Designing a helical binder for a chagasin family inhibitor

How does a bundle of helices grip a surface where exposed hydrophobic side chains sit among bare glycine backbone and charged groups? Covering the first is favorable, but any polar group buried along the way needs a partner to replace its water. This is the problem posed by our target, the chagasin family peptidase inhibitor I42 from Calidithermus. All structures here are models, and all effects on binding are computed estimates that no experiment has tested.

The target: MSKVLTDADHDREVELRPGEELELRLKENPTTGYRWSLEAPDPALLQLLEDDFALAPGGAIGAGGERIFRFRAQAPGQLTLRLRHWQAWSGESSVERHFRLHLRVA

The starting binder, an 81-residue miniprotein: MSEEELMEEIERIIDRLDELIEEMRERGRIDEREAEALLARLEVYMRRLMELGEADRDFLEYVEDAYKYLRRAFEEFRRRR

Predicted complex (target, then binder):
Amino acid sequence: MSKVLTDADHDREVELRPGEELELRLKENPTTGYRWSLEAPDPALLQLLEDDFALAPGGAIGAGGERIFRFRAQAPGQLTLRLRHWQAWSGESSVERHFRLHLRVA
Amino acid sequence: MSEEELMEEIERIIDRLDELIEEMRERGRIDEREAEALLARLEVYMRRLMELGEADRDFLEYVEDAYKYLRRAFEEFRRRR
């Protein structure tokens, strides 16, 4: 049992049960240097399972792809999942977008 | 070549490969020899950057992701021709 969320779900409130998986797909073009970085959540509440990039399946050459994060809810609780789209080596001034979800594990 | 110069050259190569992808999308073809030469050079510069041992980890991850993406894009283009 898993939920799939995208860029459009920014700031959404999401409920999960312990053991439920969450997949987050965020648009990313890996050649720009702008990458989605995750602020590590408390692993006692939410375990990171995957952080990977996927090409757009069957899409136009050069259309970029998606950064895929997968998580598993571990225990009841609440947290805000936070990510930023930036060139990490350029520092905080390079942050061009934030993404967050308000998670409740029950 | 210094770490900074190497990073700048890597970014220039990635930018040029991006331009070639855009030309592929617009015209259905590109100078494939140039694309292959740039990919080969990018791989060499990636190796040199890794050998420095002190290179910025986030930059290395970016370059590895960009290289994989670019290589697959050009390979897919050739397969569909």
């Amino acid at each position: 049992m898993s939920k799939v969320l995208t860029d459009a779900d920014h700031d959404r409130e999401v409920e999960l049960r312990p053991g439920e998986e969450l997949e987050l797909r965020l648009k990313e073009n890996p050649t720009t240097g702008y990458r989605w970085s995750l602020e590590a959540p408390d692993p006692a509440l939410l375990q990171l399972l995957e952080d990977d990039f996927a090409l757009a399946p069957g899409g136009a050459i050069g259309a970029g792809g998606e950064r895929i994060f997968r998580f598993r809810a571990q225990a009841p609780g609440q947290l805000t999942l936070r990510l930023r789209h930036w060139q990490a080596w350029s520092g905080e001034s390079s942050v061009e977008r934030h993404f967050r979800l308000h998670l409740r594990v029950a | 070549m210094s770490e900074e110069e190497l990073m700048e050259e890597i970014e220039r190569i990635i930018d040029r490969l991006d331009e070639l992808i855009e030309e592929m999308r617009e015209r259905g073809r590109i100078d494939e020899r140039e694309a292959e030469a740039l990919l080969a050079r990018l791989e060499v510069y990636m190796r040199r950057l890794m050998e420095l041992g002190e290179a910025d980890r986030d930059f290395l991850e970016y370059v590895e992701d960009a290289y994989k993406y670019l290589r697959r894009a050009f390979e897919e283009f050739r397969r569909r021709r």

The binder meets the target with its first and third helices. Every substitution is in the binder, and each mutant is compared with the working design, the best so far.

Binder D18 hydrogen-bonds to target T31 and rests against it. Does D18T strengthen binding? No, predicted binding gets weaker. Threonine only grazes T31, and binder Y62 also loses that contact. The branched side chain probably cannot reproduce aspartate's hydrogen bond.

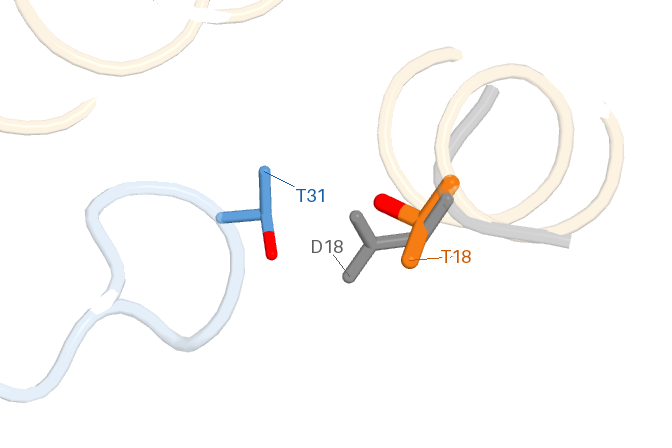
D18T beside target T31, with the old side chain gray, the new one orange and target residues blue. Throughout, dashed lines are the polar contacts of just the one model drawn; a bond that most other predictions lack is treated as absent in the text.

Does D18E, at that same T31 contact, tighten the hold when joined by F77Q, which replaces a ring lying on target I61? No, the modeled hold loosens. Glutamate keeps the hydrogen bond without the packing, glutamine still touches I61, and binder R25 leaves I61. Either substitution could be responsible.

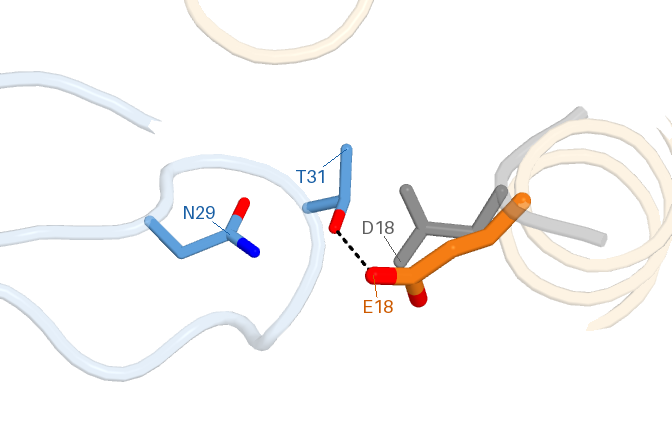
D18E with target N29 and T31.

Binder D58 sits against target A88. Does D58S, together with D18Y at the T31 contact, give better affinity? No, predicted affinity is far poorer. No reliable bound arrangement emerges, so we cannot read contacts or divide the blame.

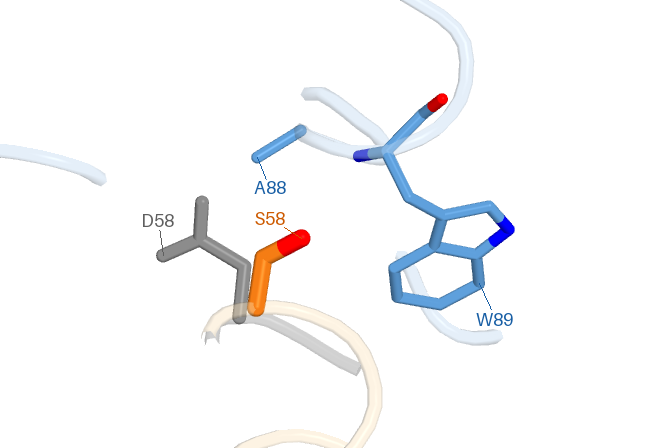
D58S with target A88 and W89.

Could D58I alone, at the A88 contact, weaken the interaction? Yes, it likely weakens it greatly. Isoleucine touches both A88 and target W89, but binder Y69 loses its hydrogen bond to the backbone of target G64. The added hydrophobic contact may come at the price of shifting the helix.

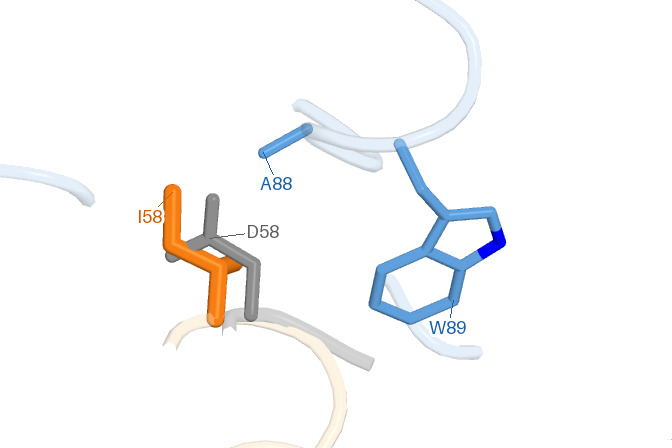
D58I with target A88 and W89.

Binder Y62 lies against target T31, G33 and W89, while binder D65 forms salt bridges with target R35 and R67, close to the like-charged target E28. Do Y62F and D65E strengthen binding? Yes, predicted binding strengthens, and this becomes the working design. Phenylalanine keeps the ring's contacts, glutamate pairs with R67 alone while staying near E28, and binder R80 reaches target I61. Shedding a hydroxyl may ease burial, or the longer acid may sit better, but the two are not tested separately.

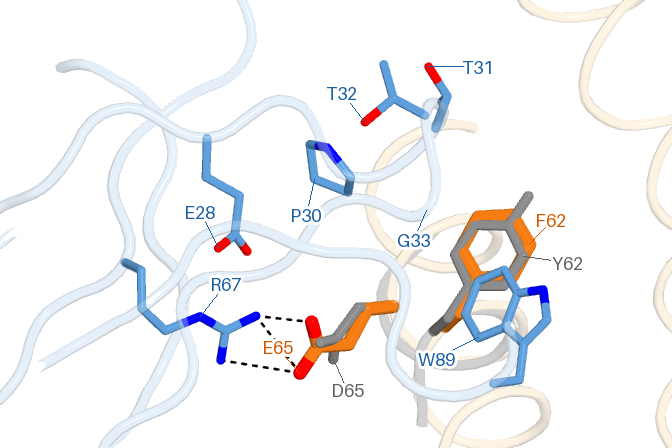
Y62F and D65E with target E28, P30, T31, T32, G33, R67 and W89.

Binder E76 leans on target I61. Does E76L improve the grip? No, the computed grip stays roughly where it was, and the substitution is not kept. Leucine touches I61 too, perhaps supplying little beyond what glutamate's carbon chain already does.

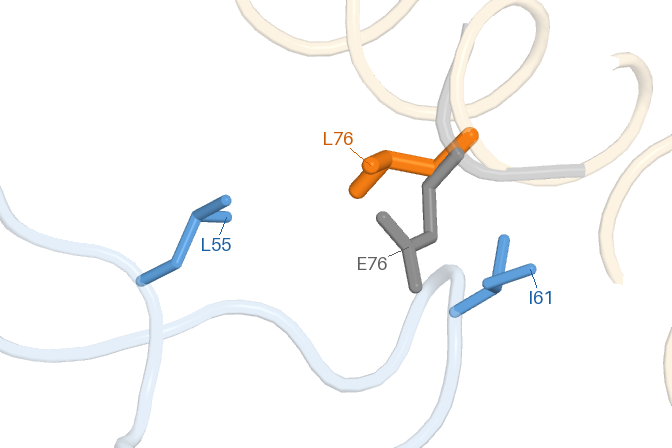
E76L with target L55 and I61.

Binder M50, on the second helix, makes no lasting contact with the target. Does M50E give better affinity than the working design has? No, predicted affinity is about equal, so methionine stays. Glutamate also sits clear of the target, which probably explains the indifference.

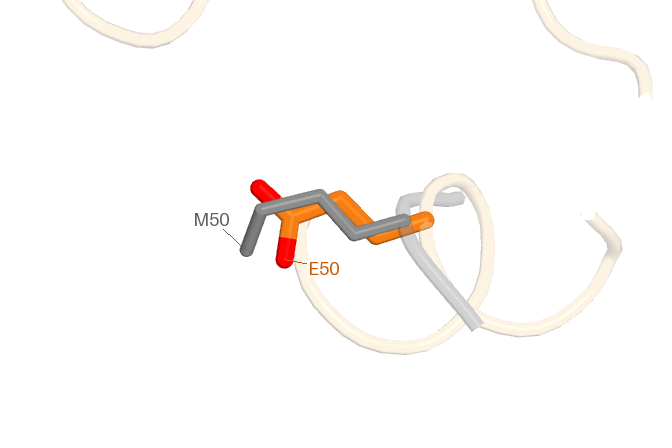
M50E, with no target residue near enough to be drawn.

Binder Y69 nestles among target P30, T31, F53, L55, G62 and G64, and hydrogen-bonds to the backbone of those glycines. Could Y69N weaken the interaction? Yes, a severe weakening is predicted. The model finds no convincing placement for the binder. Asparagine presumably lacks both the surface to fill this pocket and the reach to meet the backbone.

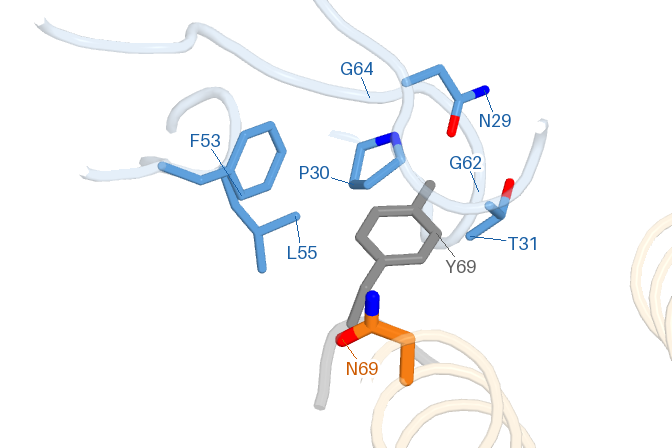
Y69N with target N29, P30, T31, F53, L55, G62 and G64.

Binder F59 touches target W89, binder F62 covers target T31, G33 and W89, and binder E65 pairs with target R67. Do F59Y, F62L and E65D strengthen binding? No, predicted binding gets much weaker, and the binder's position becomes uncertain. Since the starting design accommodates D65, suspicion falls on the altered rings beside W89, though neither change is isolated.

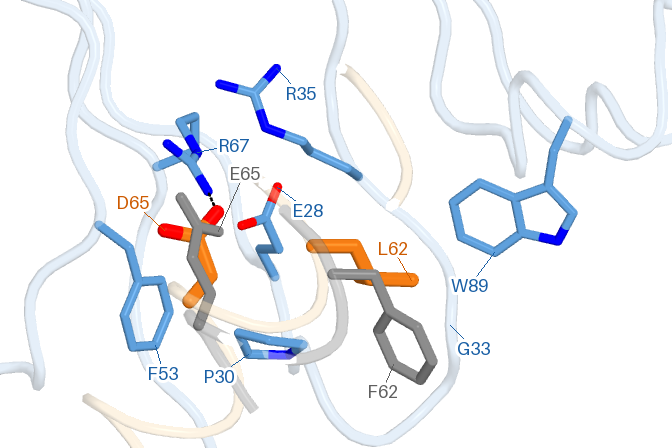
F62L and E65D with target E28, P30, G33, R35, F53, R67 and W89.

Binder L70 contacts target T31, and binder E76 and R80 contact target I61. Do L70F, E76R and R80L strengthen the hold? No, it is expected to weaken. All these contacts survive, and R76 even adds a hydrogen bond to the backbone of target G59, so the contacts do not explain the loss.

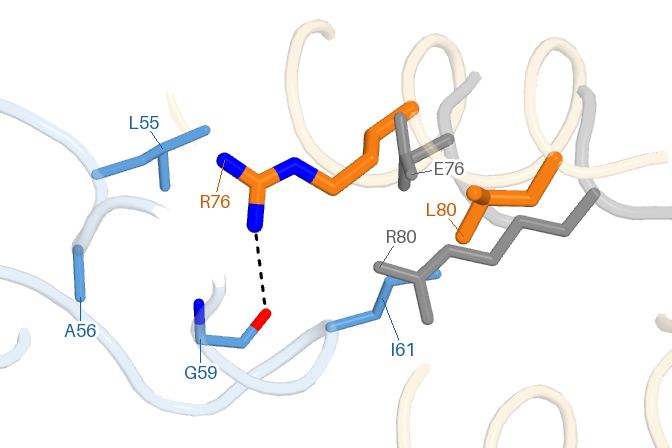
E76R and R80L with target L55, A56, G59 and I61.

Return to binder Y69, in its pocket by target P30, F53 and the glycines. Does Y69Q give better affinity? No, computed affinity is far poorer, with no dependable model of the complex. Glutamine is longer than asparagine yet also fails, suggesting that a polar tip cannot stand in for the whole aromatic side chain.

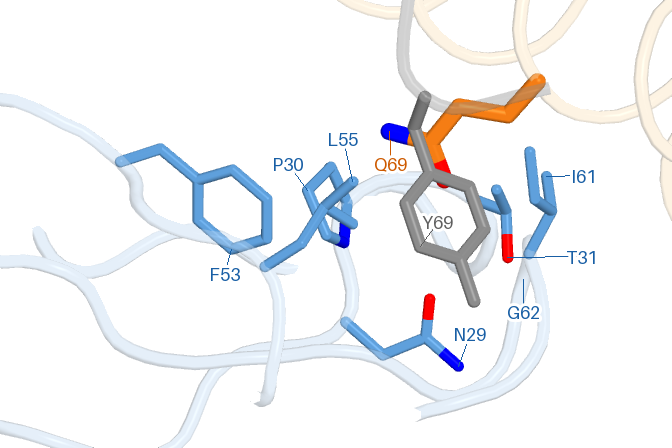
Y69Q with target N29, P30, T31, F53, L55, I61 and G62.

Binder A73 just brushes target I61. Could A73N weaken the interaction? Unlikely; it is predicted to strengthen it, and it enters the working design. Asparagine settles against I61 and hydrogen-bonds to the backbone of target G62. Binder R25 gains a hydrogen bond to the I61 backbone and binder A66 meets target T31, although binder M24 leaves I61. A somewhat larger side chain probably fits this loop more closely.

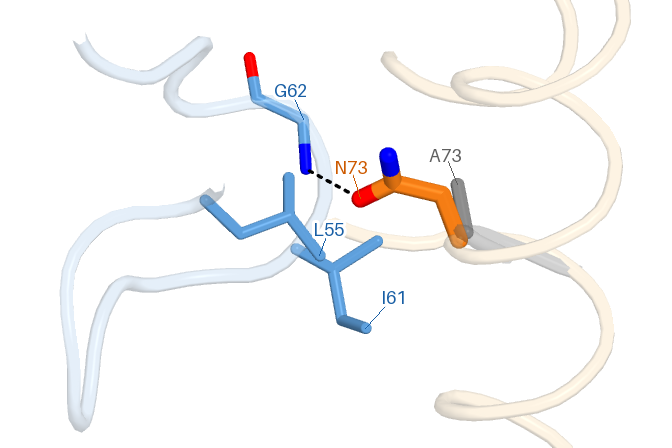
A73N with target L55, I61 and G62.

Binder R25 and N73 now hydrogen-bond to that target loop, and binder E76 rests on its I61. Do R25H, N73D and E76N strengthen binding? No, modeled binding falls sharply. Histidine scarcely reaches I61, D73 touches it without bonding to G62, and N76 loses steady contact. Binder Y69 also loses its bond to G62, and binder D18 its packing on target T31. The combined loosening along the loop is a plausible cause.

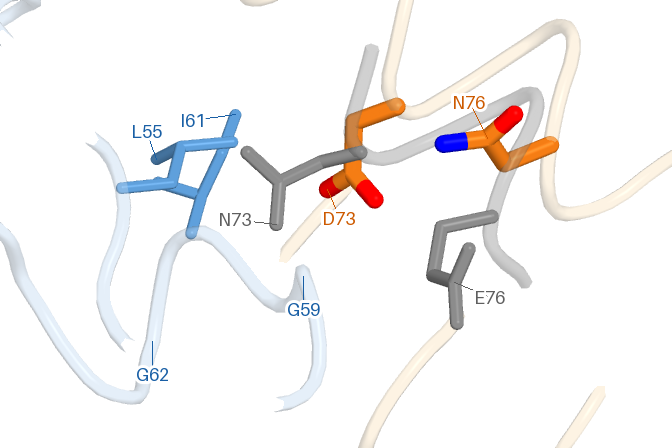
N73D and E76N with target L55, G59, I61 and G62.

Does N73V alone, replacing the side chain that touches target I61 and bonds to G62, strengthen the hold? No, the predicted hold is roughly unchanged, and asparagine stays. Valine lies against G62, binder M24 regains I61, and binder D58 meets target W89. The hydrogen bond thus seems dispensable when packing makes up for it.

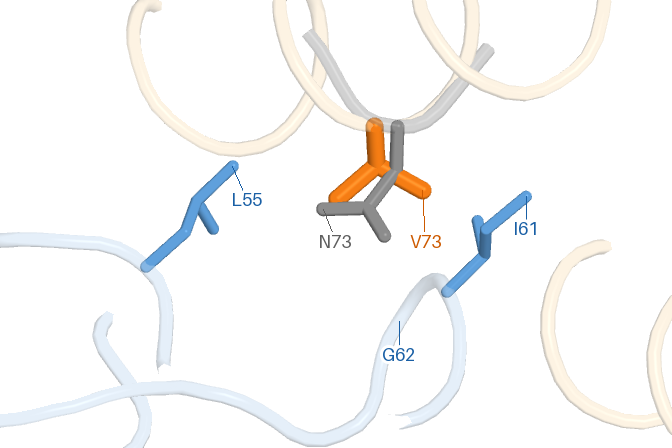
N73V with target L55, I61 and G62.

Binder E61 forms a salt bridge with target R35, binder A66 touches target T31, and binder Y69 fills its pocket. Do E61Q, A66L and Y69L give better affinity? No, far poorer affinity is predicted, and no trustworthy complex appears. Losing tyrosine could suffice, judging by its other replacements, but the lost charge and the added bulk near T31 may contribute.

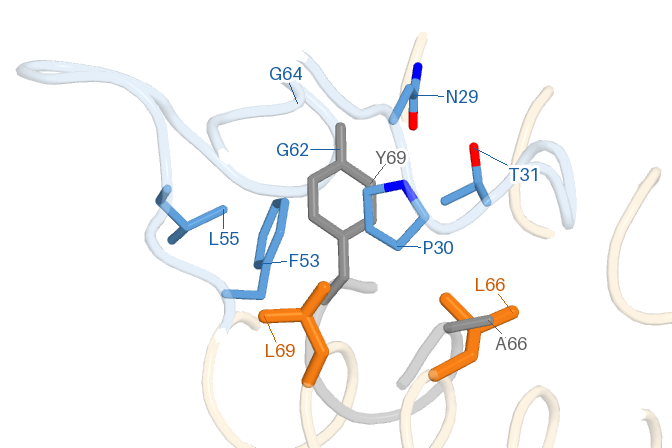
Y69L and A66L with target N29, P30, T31, F53, L55, G62 and G64.

Binder E11 grazes target W89, while binder E76 and F77 lie on target I61. Could E11K, E76L and F77Y weaken the interaction? Unlikely; the prediction is stronger binding, and all three join the working design. Lysine makes no steady contact, leucine stays on I61, and tyrosine hardly touches it, while binder M24 and R25 close against it. Repacking around I61 may be the reason. E76L alone made little difference earlier, and no single substitution can be credited.

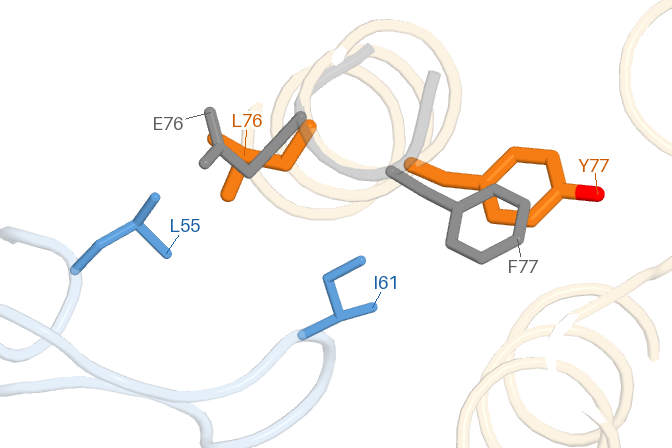
E76L and F77Y with target L55 and I61.

Binder F59 contacts target W89, binder N73 engages target I61 and G62, and binder L76 contacts I61. Do F59T, N73I and L76W strengthen binding? No, predicted binding gets much weaker. Threonine loses W89, isoleucine only skims I61 and G62, and tryptophan remains on I61. Losing the ring at W89 and the close fit at the loop could both matter.

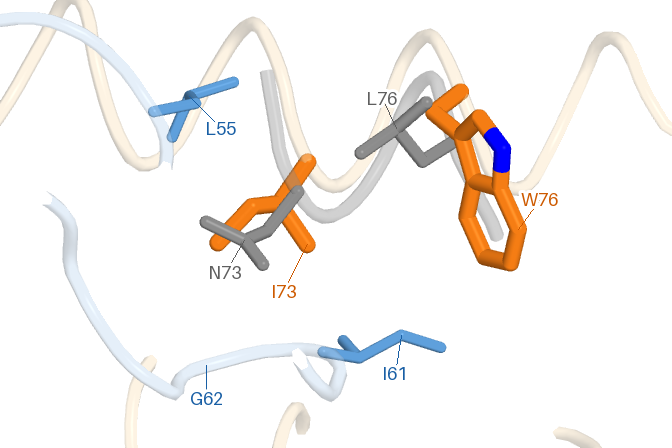
N73I and L76W with target L55, I61 and G62.

The best design overall therefore carries E11K, Y62F, D65E, A73N, E76L and F77Y. It is predicted to bind far better than the start, with a confidently modeled interface.

Its sequence: MSEEELMEEIKRIIDRLDELIEEMRERGRIDEREAEALLARLEVYMRRLMELGEADRDFLEFVEEAYKYLRRNFELYRRRR

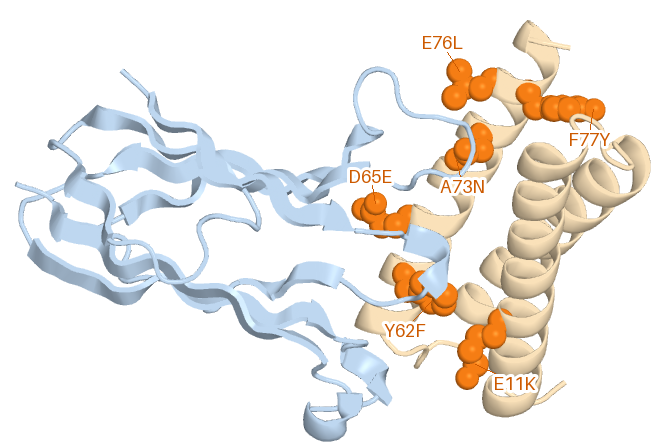
The final complex, with the target pale blue, the binder pale orange, and side chains that differ from the start as orange spheres.

So what does this target want? Above all, the predictions favor tyrosine at binder position 69, filling the pocket by target P30, T31, F53 and L55 and bonding to the G64 backbone. They favor aspartate at binder 18 for target T31, and aspartate over isoleucine at binder 58. The best model also has phenylalanines at binder 59 and 62 against target W89, and glutamates at binder 61 and 65 facing target R35 and R67, though none is tested alone.

At the target's I61 and G62, the predictions favor a modest side chain at binder 73, asparagine or valine, with binder I21, M24, R25, L76 and R80 gathered around I61. Binder positions 50 and 76 tolerate the single changes tried. The models argue against replacing Y69 with a smaller amide, against threonine at binder 18, and against assuming that an extra hydrophobic contact or hydrogen bond will help on its own.